The target was adenylate kinase from the Parcubacteria group.

Target sequence: MYPRFVILGAQGAGKGTQAGLLSRHFHIPHISAGDLLRDEVATKSPLGRQIKRIIDRGEMVPDRLMSRLIKNRLSRRDAKKGWIVDGYPRYVAQAKTFDKFARPNVVILLELTDHAAVRRLSGRRVCPHGHIYHIRHSRPRRRGRCNHDGLPLKQRDDDTPTAIRRRLRLYHKVTEPLIEAYRHRGLVVTVDAHPVIHSVYRSLLARINRVWRPLPANKTSRR

Starting minibinder sequence: EFVLPYDAETLEPKLISFYNENDITLKEIIAIAKRLQKRGEKGELSPKQQKIVKDFIKEMEKEL

Here is the predicted structure of the unmutated complex.
Amino acid sequence: MYPRFVILGAQGAGKGTQAGLLSRHFHIPHISAGDLLRDEVATKSPLGRQIKRIIDRGEMVPDRLMSRLIKNRLSRRDAKKGWIVDGYPRYVAQAKTFDKFARPNVVILLELTDHAAVRRLSGRRVCPHGHIYHIRHSRPRRRGRCNHDGLPLKQRDDDTPTAIRRRLRLYHKVTEPLIEAYRHRGLVVTVDAHPVIHSVYRSLLARINRVWRPLPANKTSRR
Amino acid sequence: EFVLPYDAETLEPKLISFYNENDITLKEIIAIAKRLQKRGEKGELSPKQQKIVKDFIKEMEKEL
Repeated sequence: MYPRFVILGAQGAGKGTQAGLLSRHFHIPHISAGDLLRDEVATKSPLGRQIKRIIDRGEMVPDRLMSRLIKNRLSRRDAKKGWIVDGYPRYVAQAKTFDKFARPNVVILLELTDHAAVRRLSGRRVCPHGHIYHIRHSRPRRRGRCNHDGLPLKQRDDDTPTAIRRRLRLYHKVTEPLIEAYRHRGLVVTVDAHPVIHSVYRSLLARINRVWRPLPANKTSRR
Repeated sequence: EFVLPYDAETLEPKLISFYNENDITLKEIIAIAKRLQKRGEKGELSPKQQKIVKDFIKEMEKEL
């Protein structure tokens, strides 16, 4: 059985970091929905130009375009022996669409308390050019200054504890039905995301290995 | 050029998900929702969808 993973978790839980580590371990692509969108726009393909026009109008990208990007990406040769998708699906309707062209066999849920998420996210600092730092674990070489441009770092308006708690409440409202749908299918693997990156990763691998059954051994199979 | 068809069960989760995943402010998601509302008034949304967008704007504006 090839790994077909979805990773879920609130902002601050470390989804991208853990997905990257799993990608290297299993030799499977880490597919970020946000990166696919940005990359398609950057290529200036017909679809990328369509997406850019939508974004430039201040509109939401339709689900059908996002689903098309994901479907096209999963059809590439490097994804034939598995994948990990990050940032899609985000709610039940997207999961129903996803099932039409791909079926995950493990859904990873990174759990983090709202308090811990607020603490992690409120430490974010940004320069005017968008370079991102953290006051505790991604500090610039010079306090309060961007490594790239030397400009002052500031906290964004949406990184206050109040704003972060609002986003977390809304995330839970949207994501709980999605998690329950996947849980009813027996797909969910839950991991505590409070520890440091490599401790979370070891726990994640251990839990995946308890439920993950690789293809039967044969002389030509690779991971 | 194109209609954004949503059903009642997808529109609110989509607005919320967009707000959460794009690191935008409360004022910015309200502006996006108001642009959608105006397009809905021009025929791009059903009356049910228009109510969902209106209620979403009302809820988000309470947080300002």

All structures and binding outcomes were predicted by computation, and none was measured.

The first mutant changed binder phenylalanine 2 to lysine and proline 13 to alanine. It ranked higher than the starting design and became the baseline. Phe2, in a loop, had rested against target Pro62, whereas Lys2 found no stable partner. In the first helix, Ala13 kept the proline's contacts with target Tyr91 and Val174. Alanine may have favored a regular helix by restoring a backbone amide hydrogen, although neither substitution was tested alone.

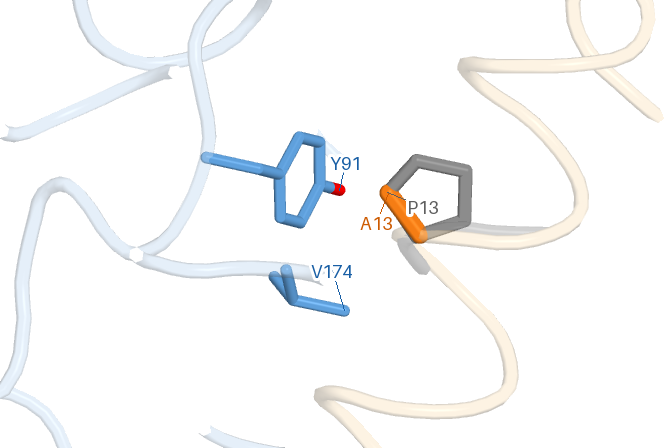
Proline 13 to alanine beside target Tyr91 and Val174, with the old side chain gray, the new one orange and target residues blue. Each close-up shows one of several predicted models, with close polar atoms joined by dashes; the text follows the consensus of the predictions, so the two can differ.

Changing leucine 4 to alanine, isoleucine 32 to glutamate and leucine 36 to valine gave a poorer predicted binder, which was discarded. Binder positions 4 and 36 made little or no target contact in either form. In the second helix, Ile32 had only grazed target Gly58 and Met60. Glu32 hydrogen-bonded to the backbone of that methionine but brought a negative charge close to target Glu59, and the repulsion may have outweighed the new bond.

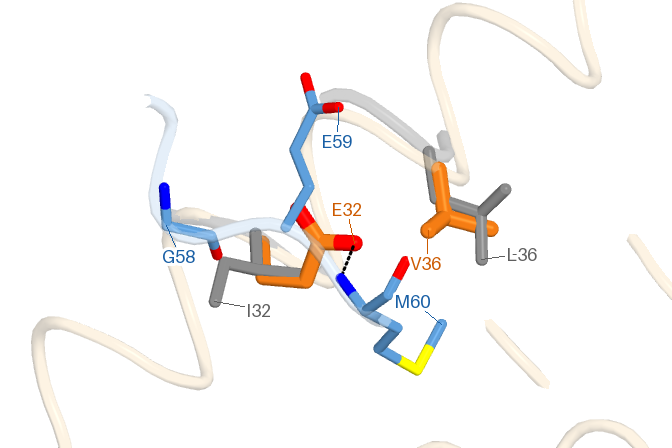
Isoleucine 32 to glutamate and leucine 36 to valine, with target Gly58, Glu59 and Met60.

Tyrosine 6 to phenylalanine, phenylalanine 18 to threonine and asparagine 20 to valine were together predicted to be beneficial, and all were carried forward. Binder position 6 lost contact with target Asp63, while the smaller Thr18 still lay against target Met60. Asn20 had hydrogen-bonded to the backbone of target Arg167. Val20 gave up that bond but packed against both Arg167 and Tyr171 of the target, suggesting that this site suited a nonpolar side chain.

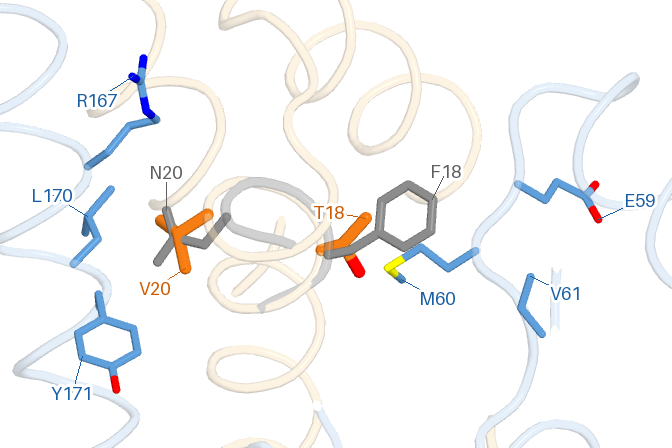
Asparagine 20 to valine and phenylalanine 18 to threonine, with target residues including Met60, Arg167 and Tyr171.

The combination of alanine 13 to glutamine and asparagine 22 to aspartate was predicted to be neutral, leaving the baseline in place. Gln13 retained contact with target Tyr91 but not Val174. Asp22 turned a hydrogen bond to target Arg90 into a salt bridge, yet the mutant showed no net advantage.

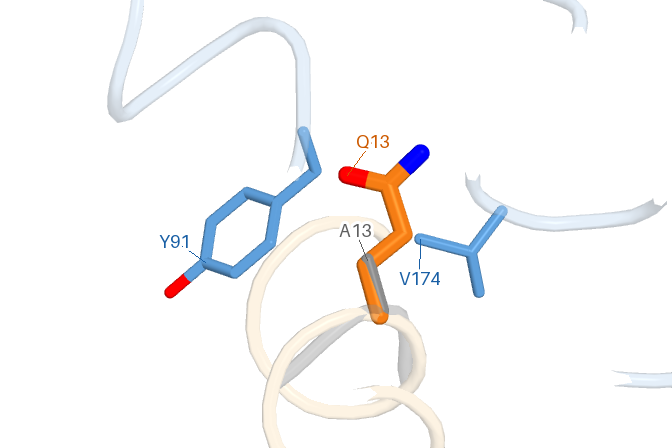
Alanine 13 to glutamine, with target Tyr91 and Val174.

Leucine 15 to lysine with asparagine 22 to alanine produced a large predicted loss and was not retained. The binder could not be placed reliably on the target, so its new contacts were unknown. In the baseline, Leu15 packed against target Met60 and Asn22 hydrogen-bonded to target Arg90. Introducing a charge at a hydrophobic contact, removing the hydrogen bond, or both could have been responsible.

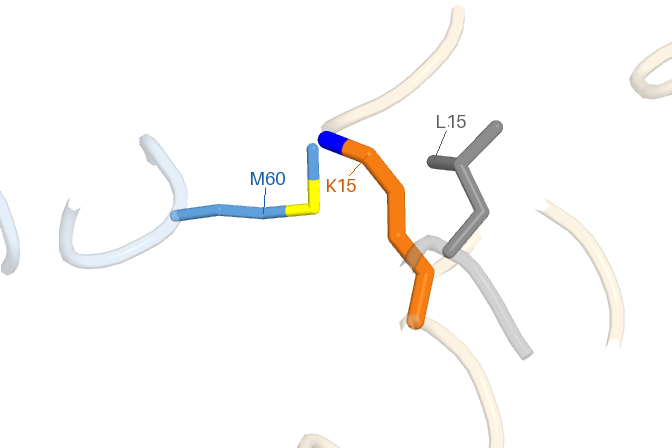
Leucine 15 to lysine near target Met60, with the mutant superimposed on the baseline pose.

A mutant carrying alanine 13 to threonine, serine 17 to glutamate and aspartate 23 to tryptophan ranked far lower than the baseline. Thr13 preserved the alanine's contacts, and Glu17 added a salt bridge to target Arg90. In the loop after the first helix, however, Trp23 lost the aspartate's salt bridges to target Arg124 and Arg156, keeping only a backbone hydrogen bond to the latter. The missing charge was a plausible cause, as was the extra bulk at position 17.

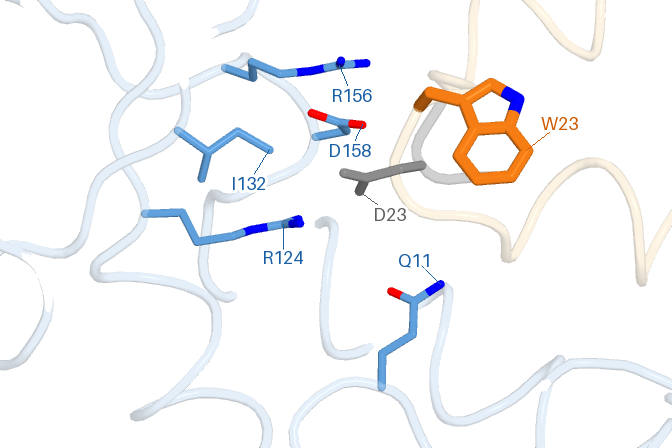
Aspartate 23 to tryptophan, with target residues including Arg124, Arg156 and Asp158.

Leucine 15 to alanine, serine 17 to leucine and glutamate 21 to threonine made a much poorer predicted binder, and the baseline stood. No dependable model of the complex emerged. All three original residues lay in the first helix, with Leu15 against target Met60, Ser17 against target Arg90 and Tyr91, and Glu21 against target Arg90 and Tyr171. Shrinking two while enlarging the third may have spoiled the fit of this helix.

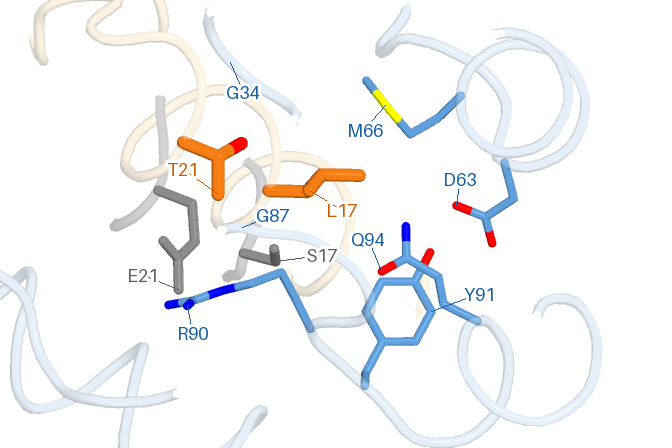
Serine 17 to leucine and glutamate 21 to threonine, with target residues including Arg90 and Tyr91.

Phenylalanine 6 to tyrosine, leucine 15 to isoleucine and glutamate 21 to phenylalanine yielded a predicted gain, and this mutant became the baseline. The restored Tyr6 again met target Asp63, against which binder Lys14 now also packed, and Ile15 maintained the contact with target Met60. Phe21 had the same target neighbors as the glutamate, Arg90 and Tyr171. Its ring may have complemented their flat guanidinium and aromatic groups better, but its contribution was not isolated.

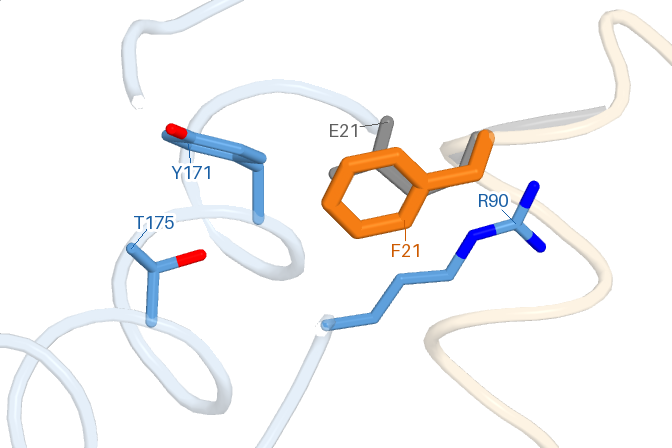
Glutamate 21 to phenylalanine, with target Arg90, Tyr171 and Thr175.

Against this baseline, alanine 13 to proline, lysine 14 to glutamine and phenylalanine 21 to glutamate were jointly predicted to be deleterious. Pro13 did not reach target Val174, nor did Glu21 reach target Tyr171. Gln14 kept the hydrogen bond to the backbone of target Val61 but lost the lysine's salt bridge to target Asp63 and its packing against Asp63 and Tyr91. Any of these losses could have contributed.

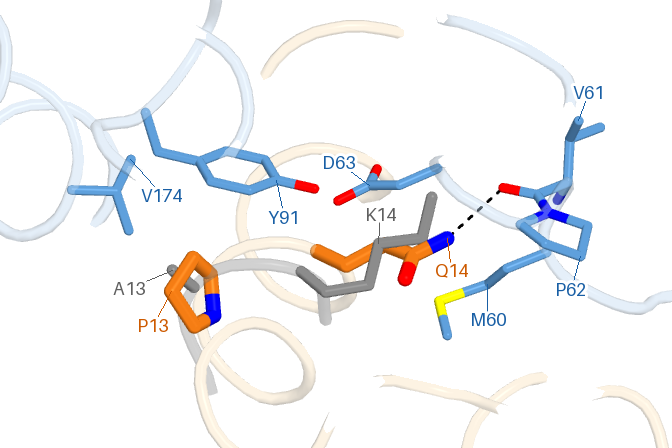
Lysine 14 to glutamine and alanine 13 to proline, with target residues including Asp63, Tyr91 and Val174.

Combining tyrosine 19 to histidine, leucine 36 to phenylalanine and glutamate 63 to methionine led to a large predicted loss. The modelled arrangement was too uncertain for contacts to be read. Previously, Tyr19 had covered target Arg167 and Leu170, Leu36 had just brushed target Met60, and Glu63, in the binder's third helix, had formed salt bridges with target Arg166 and Arg169. Methionine could not supply that charge, which offered one possible explanation.

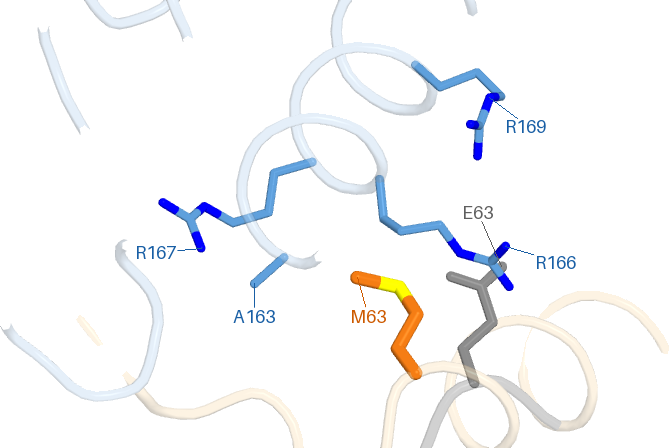
Glutamate 63 to methionine, with target Ala163, Arg166, Arg167 and Arg169.

With glutamate 12 to glutamine, leucine 26 to asparagine and isoleucine 32 to valine, the design ranked lower and was set aside. Gln12 forfeited a salt bridge to target Lys173, and the polar Asn26 only skimmed target Arg166, where leucine had packed. The binder's third helix also lost contacts with target Leu170 and Arg169. Val32 settled against target Met60, apparently without compensating.

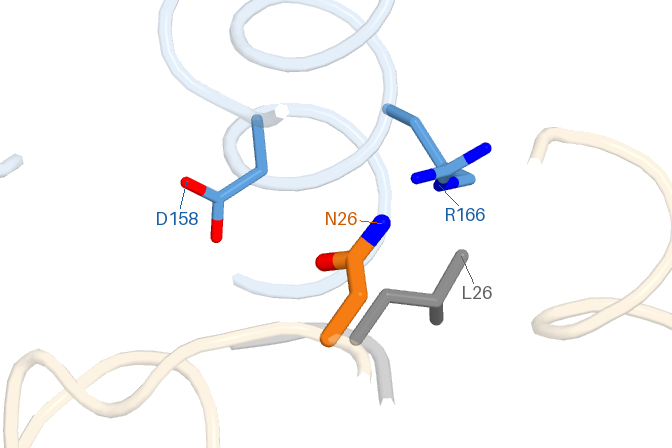
Leucine 26 to asparagine, with target Asp158 and Arg166.

Alanine 13 to methionine with valine 20 to isoleucine left predicted binding essentially unchanged and was not adopted. Met13 contacted target Tyr91 and Val174, as alanine had. Ile20 reached target Leu170 in addition to Arg167 and Tyr171, while polar contacts to target Arg90 and Arg124 were lost elsewhere. Both positions seemed to have room for a larger nonpolar group.

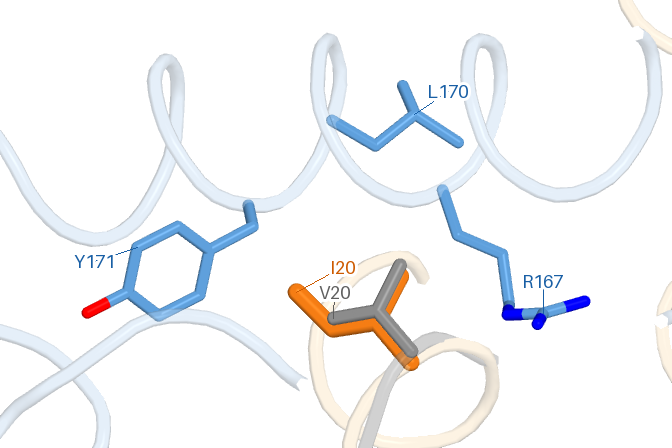
Valine 20 to isoleucine, with target Arg167, Leu170 and Tyr171.

The pairing of valine 20 to aspartate and glutamate 63 to aspartate was predicted to be strongly deleterious. Asp20 made a backbone hydrogen bond to target Gln11 but no longer packed against target Arg167 and Tyr171, perhaps because a carboxylate was costly to bury there. The shorter acid at binder position 63 held the salt bridge to target Arg166 and lost the one to Arg169, suggesting that reach mattered as well as charge.

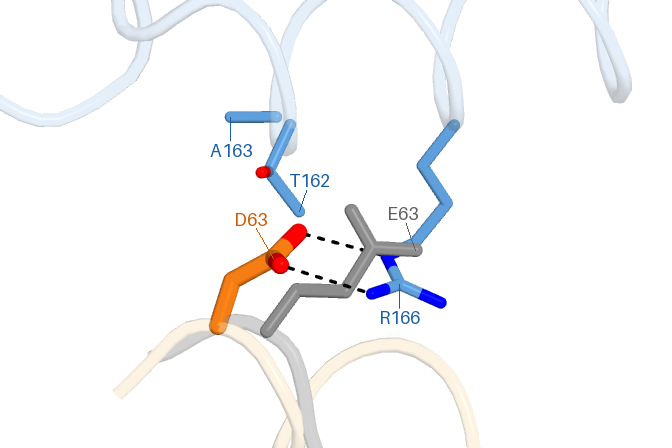
Glutamate 63 to aspartate near target Thr162, Ala163 and Arg166, with the baseline binder superimposed on the mutant pose.

Alanine 13 to proline, lysine 14 to glutamine and isoleucine 15 to leucine resulted in a poorer predicted binder. Leu15 still lay against target Met60, but Pro13 again lacked the contact with target Val174, and Gln14 those with target Asp63 and Tyr91. Because Phe21 was present this time, the result pointed toward the shared proline and glutamine substitutions, without distinguishing between them.

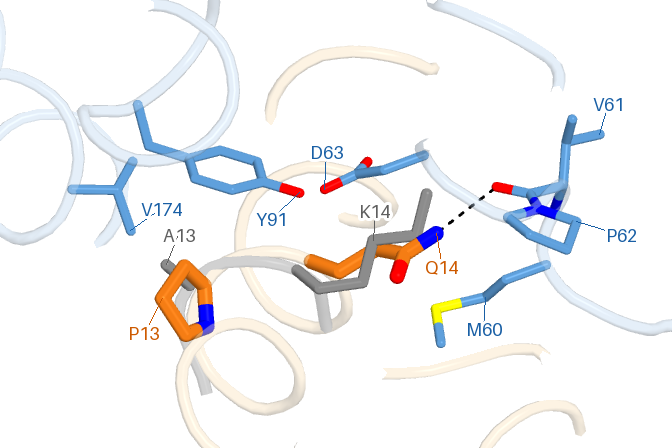
Lysine 14 to glutamine and alanine 13 to proline, beside target residues including Met60, Asp63 and Tyr91.

The mutant bearing threonine 10 to methionine, serine 17 to leucine and phenylalanine 21 to leucine ranked much lower than the baseline. Met10 packed against target Ala93, Leu17 added target Val174, and Leu21 kept the phenylalanine's partners. However, the binder shifted as a whole, and its Ala13 and Leu26 parted from target Tyr91 and Arg166, respectively. A bulky residue at position 17 may have displaced the helix, consistent with the earlier mutants that enlarged it.

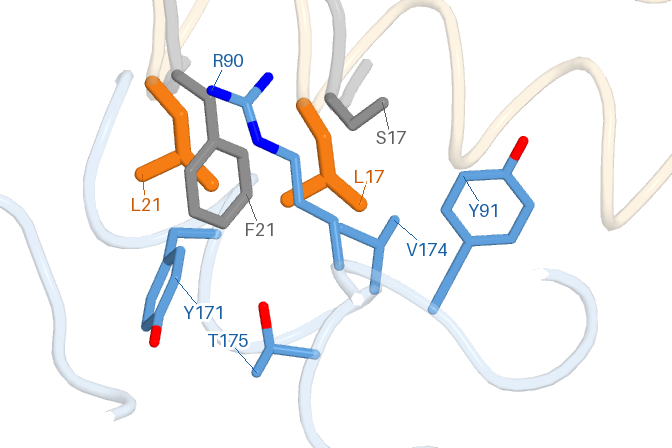
Serine 17 to leucine and phenylalanine 21 to leucine, with target residues including Arg90, Tyr91 and Tyr171.

Alanine 8 to proline with serine 17 to alanine ranked about level with the baseline, which was kept. Binder position 8 had no lasting target contact in either form. Ala17 sat against target Arg90 and Tyr91 as serine had, implying that small size mattered more here than the hydroxyl group.

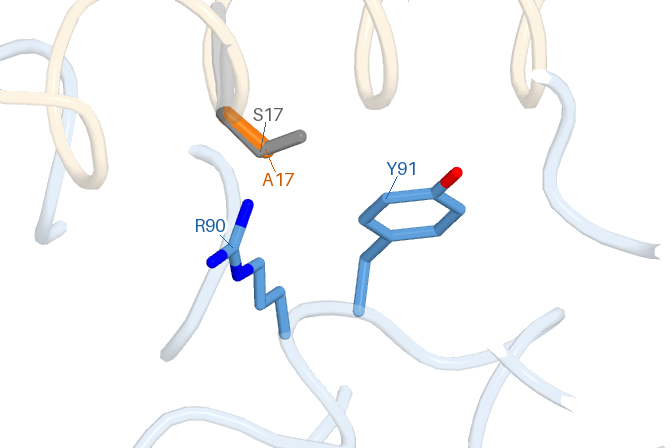
Serine 17 to alanine, with target Arg90 and Tyr91.

Isoleucine 16 to leucine, phenylalanine 21 to alanine and glutamate 63 to arginine brought a predicted loss. Leu16 preserved the packing against target Leu170 and Val174 and added Lys173, but Ala21 fell short of target Tyr171. Binder Arg63 made no persistent contact, probably because its positive charge was unsuited to target Arg166 and Arg169, the glutamate's former partners.

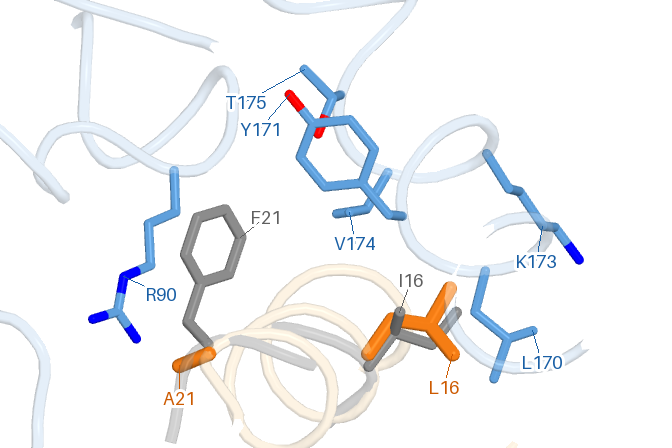
Isoleucine 16 to leucine and phenylalanine 21 to alanine, with target residues including Arg90, Leu170, Tyr171 and Val174.

The best design overall was the eighth mutant, a far better predicted binder than the starting design, with a confidently modelled interface. It carried phenylalanine 2 to lysine, proline 13 to alanine, leucine 15 to isoleucine, phenylalanine 18 to threonine, asparagine 20 to valine and glutamate 21 to phenylalanine.

Final sequence: EKVLPYDAETLEAKIISTYVFNDITLKEIIAIAKRLQKRGEKGELSPKQQKIVKDFIKEMEKEL

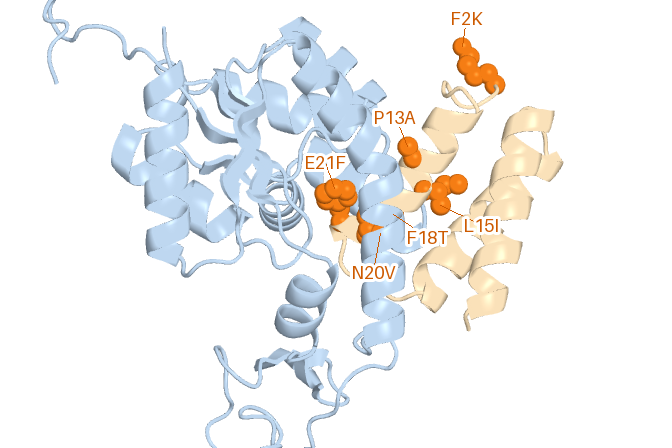
The final complex, with the target pale blue, the binder pale orange and side chains that differ from the start as orange spheres.

Since substitutions were always combined, preferences at single positions remained inferences. The predictions favored a first helix presenting mostly nonpolar side chains: isoleucine or leucine at 15 against target Met60, Ile16 and Tyr19 around target Leu170, valine or isoleucine at 20 against target Arg167 and Tyr171, and phenylalanine at 21 against target Arg90 and Tyr171. Position 17, facing target Arg90 and Tyr91, was best kept as small as serine or alanine, whereas position 13 accepted alanine, glutamine or methionine.

Around this core, the predictions favored complementary charges, pairing binder Glu12 with target Lys173, binder Lys14 with target Asp63, binder Asp23 with target Arg124, and binder Glu63 with target Arg166 and Arg169. Binder Leu26 added packing at target Arg166, while binder Arg35 and Arg39, which were never varied, engaged the target from Arg57 to Glu59. The features to avoid, on these predictions, were loss of those salt bridges, proline at 13, bulk at 17, charge at 15 or 20, and an acid at 32 beside target Glu59.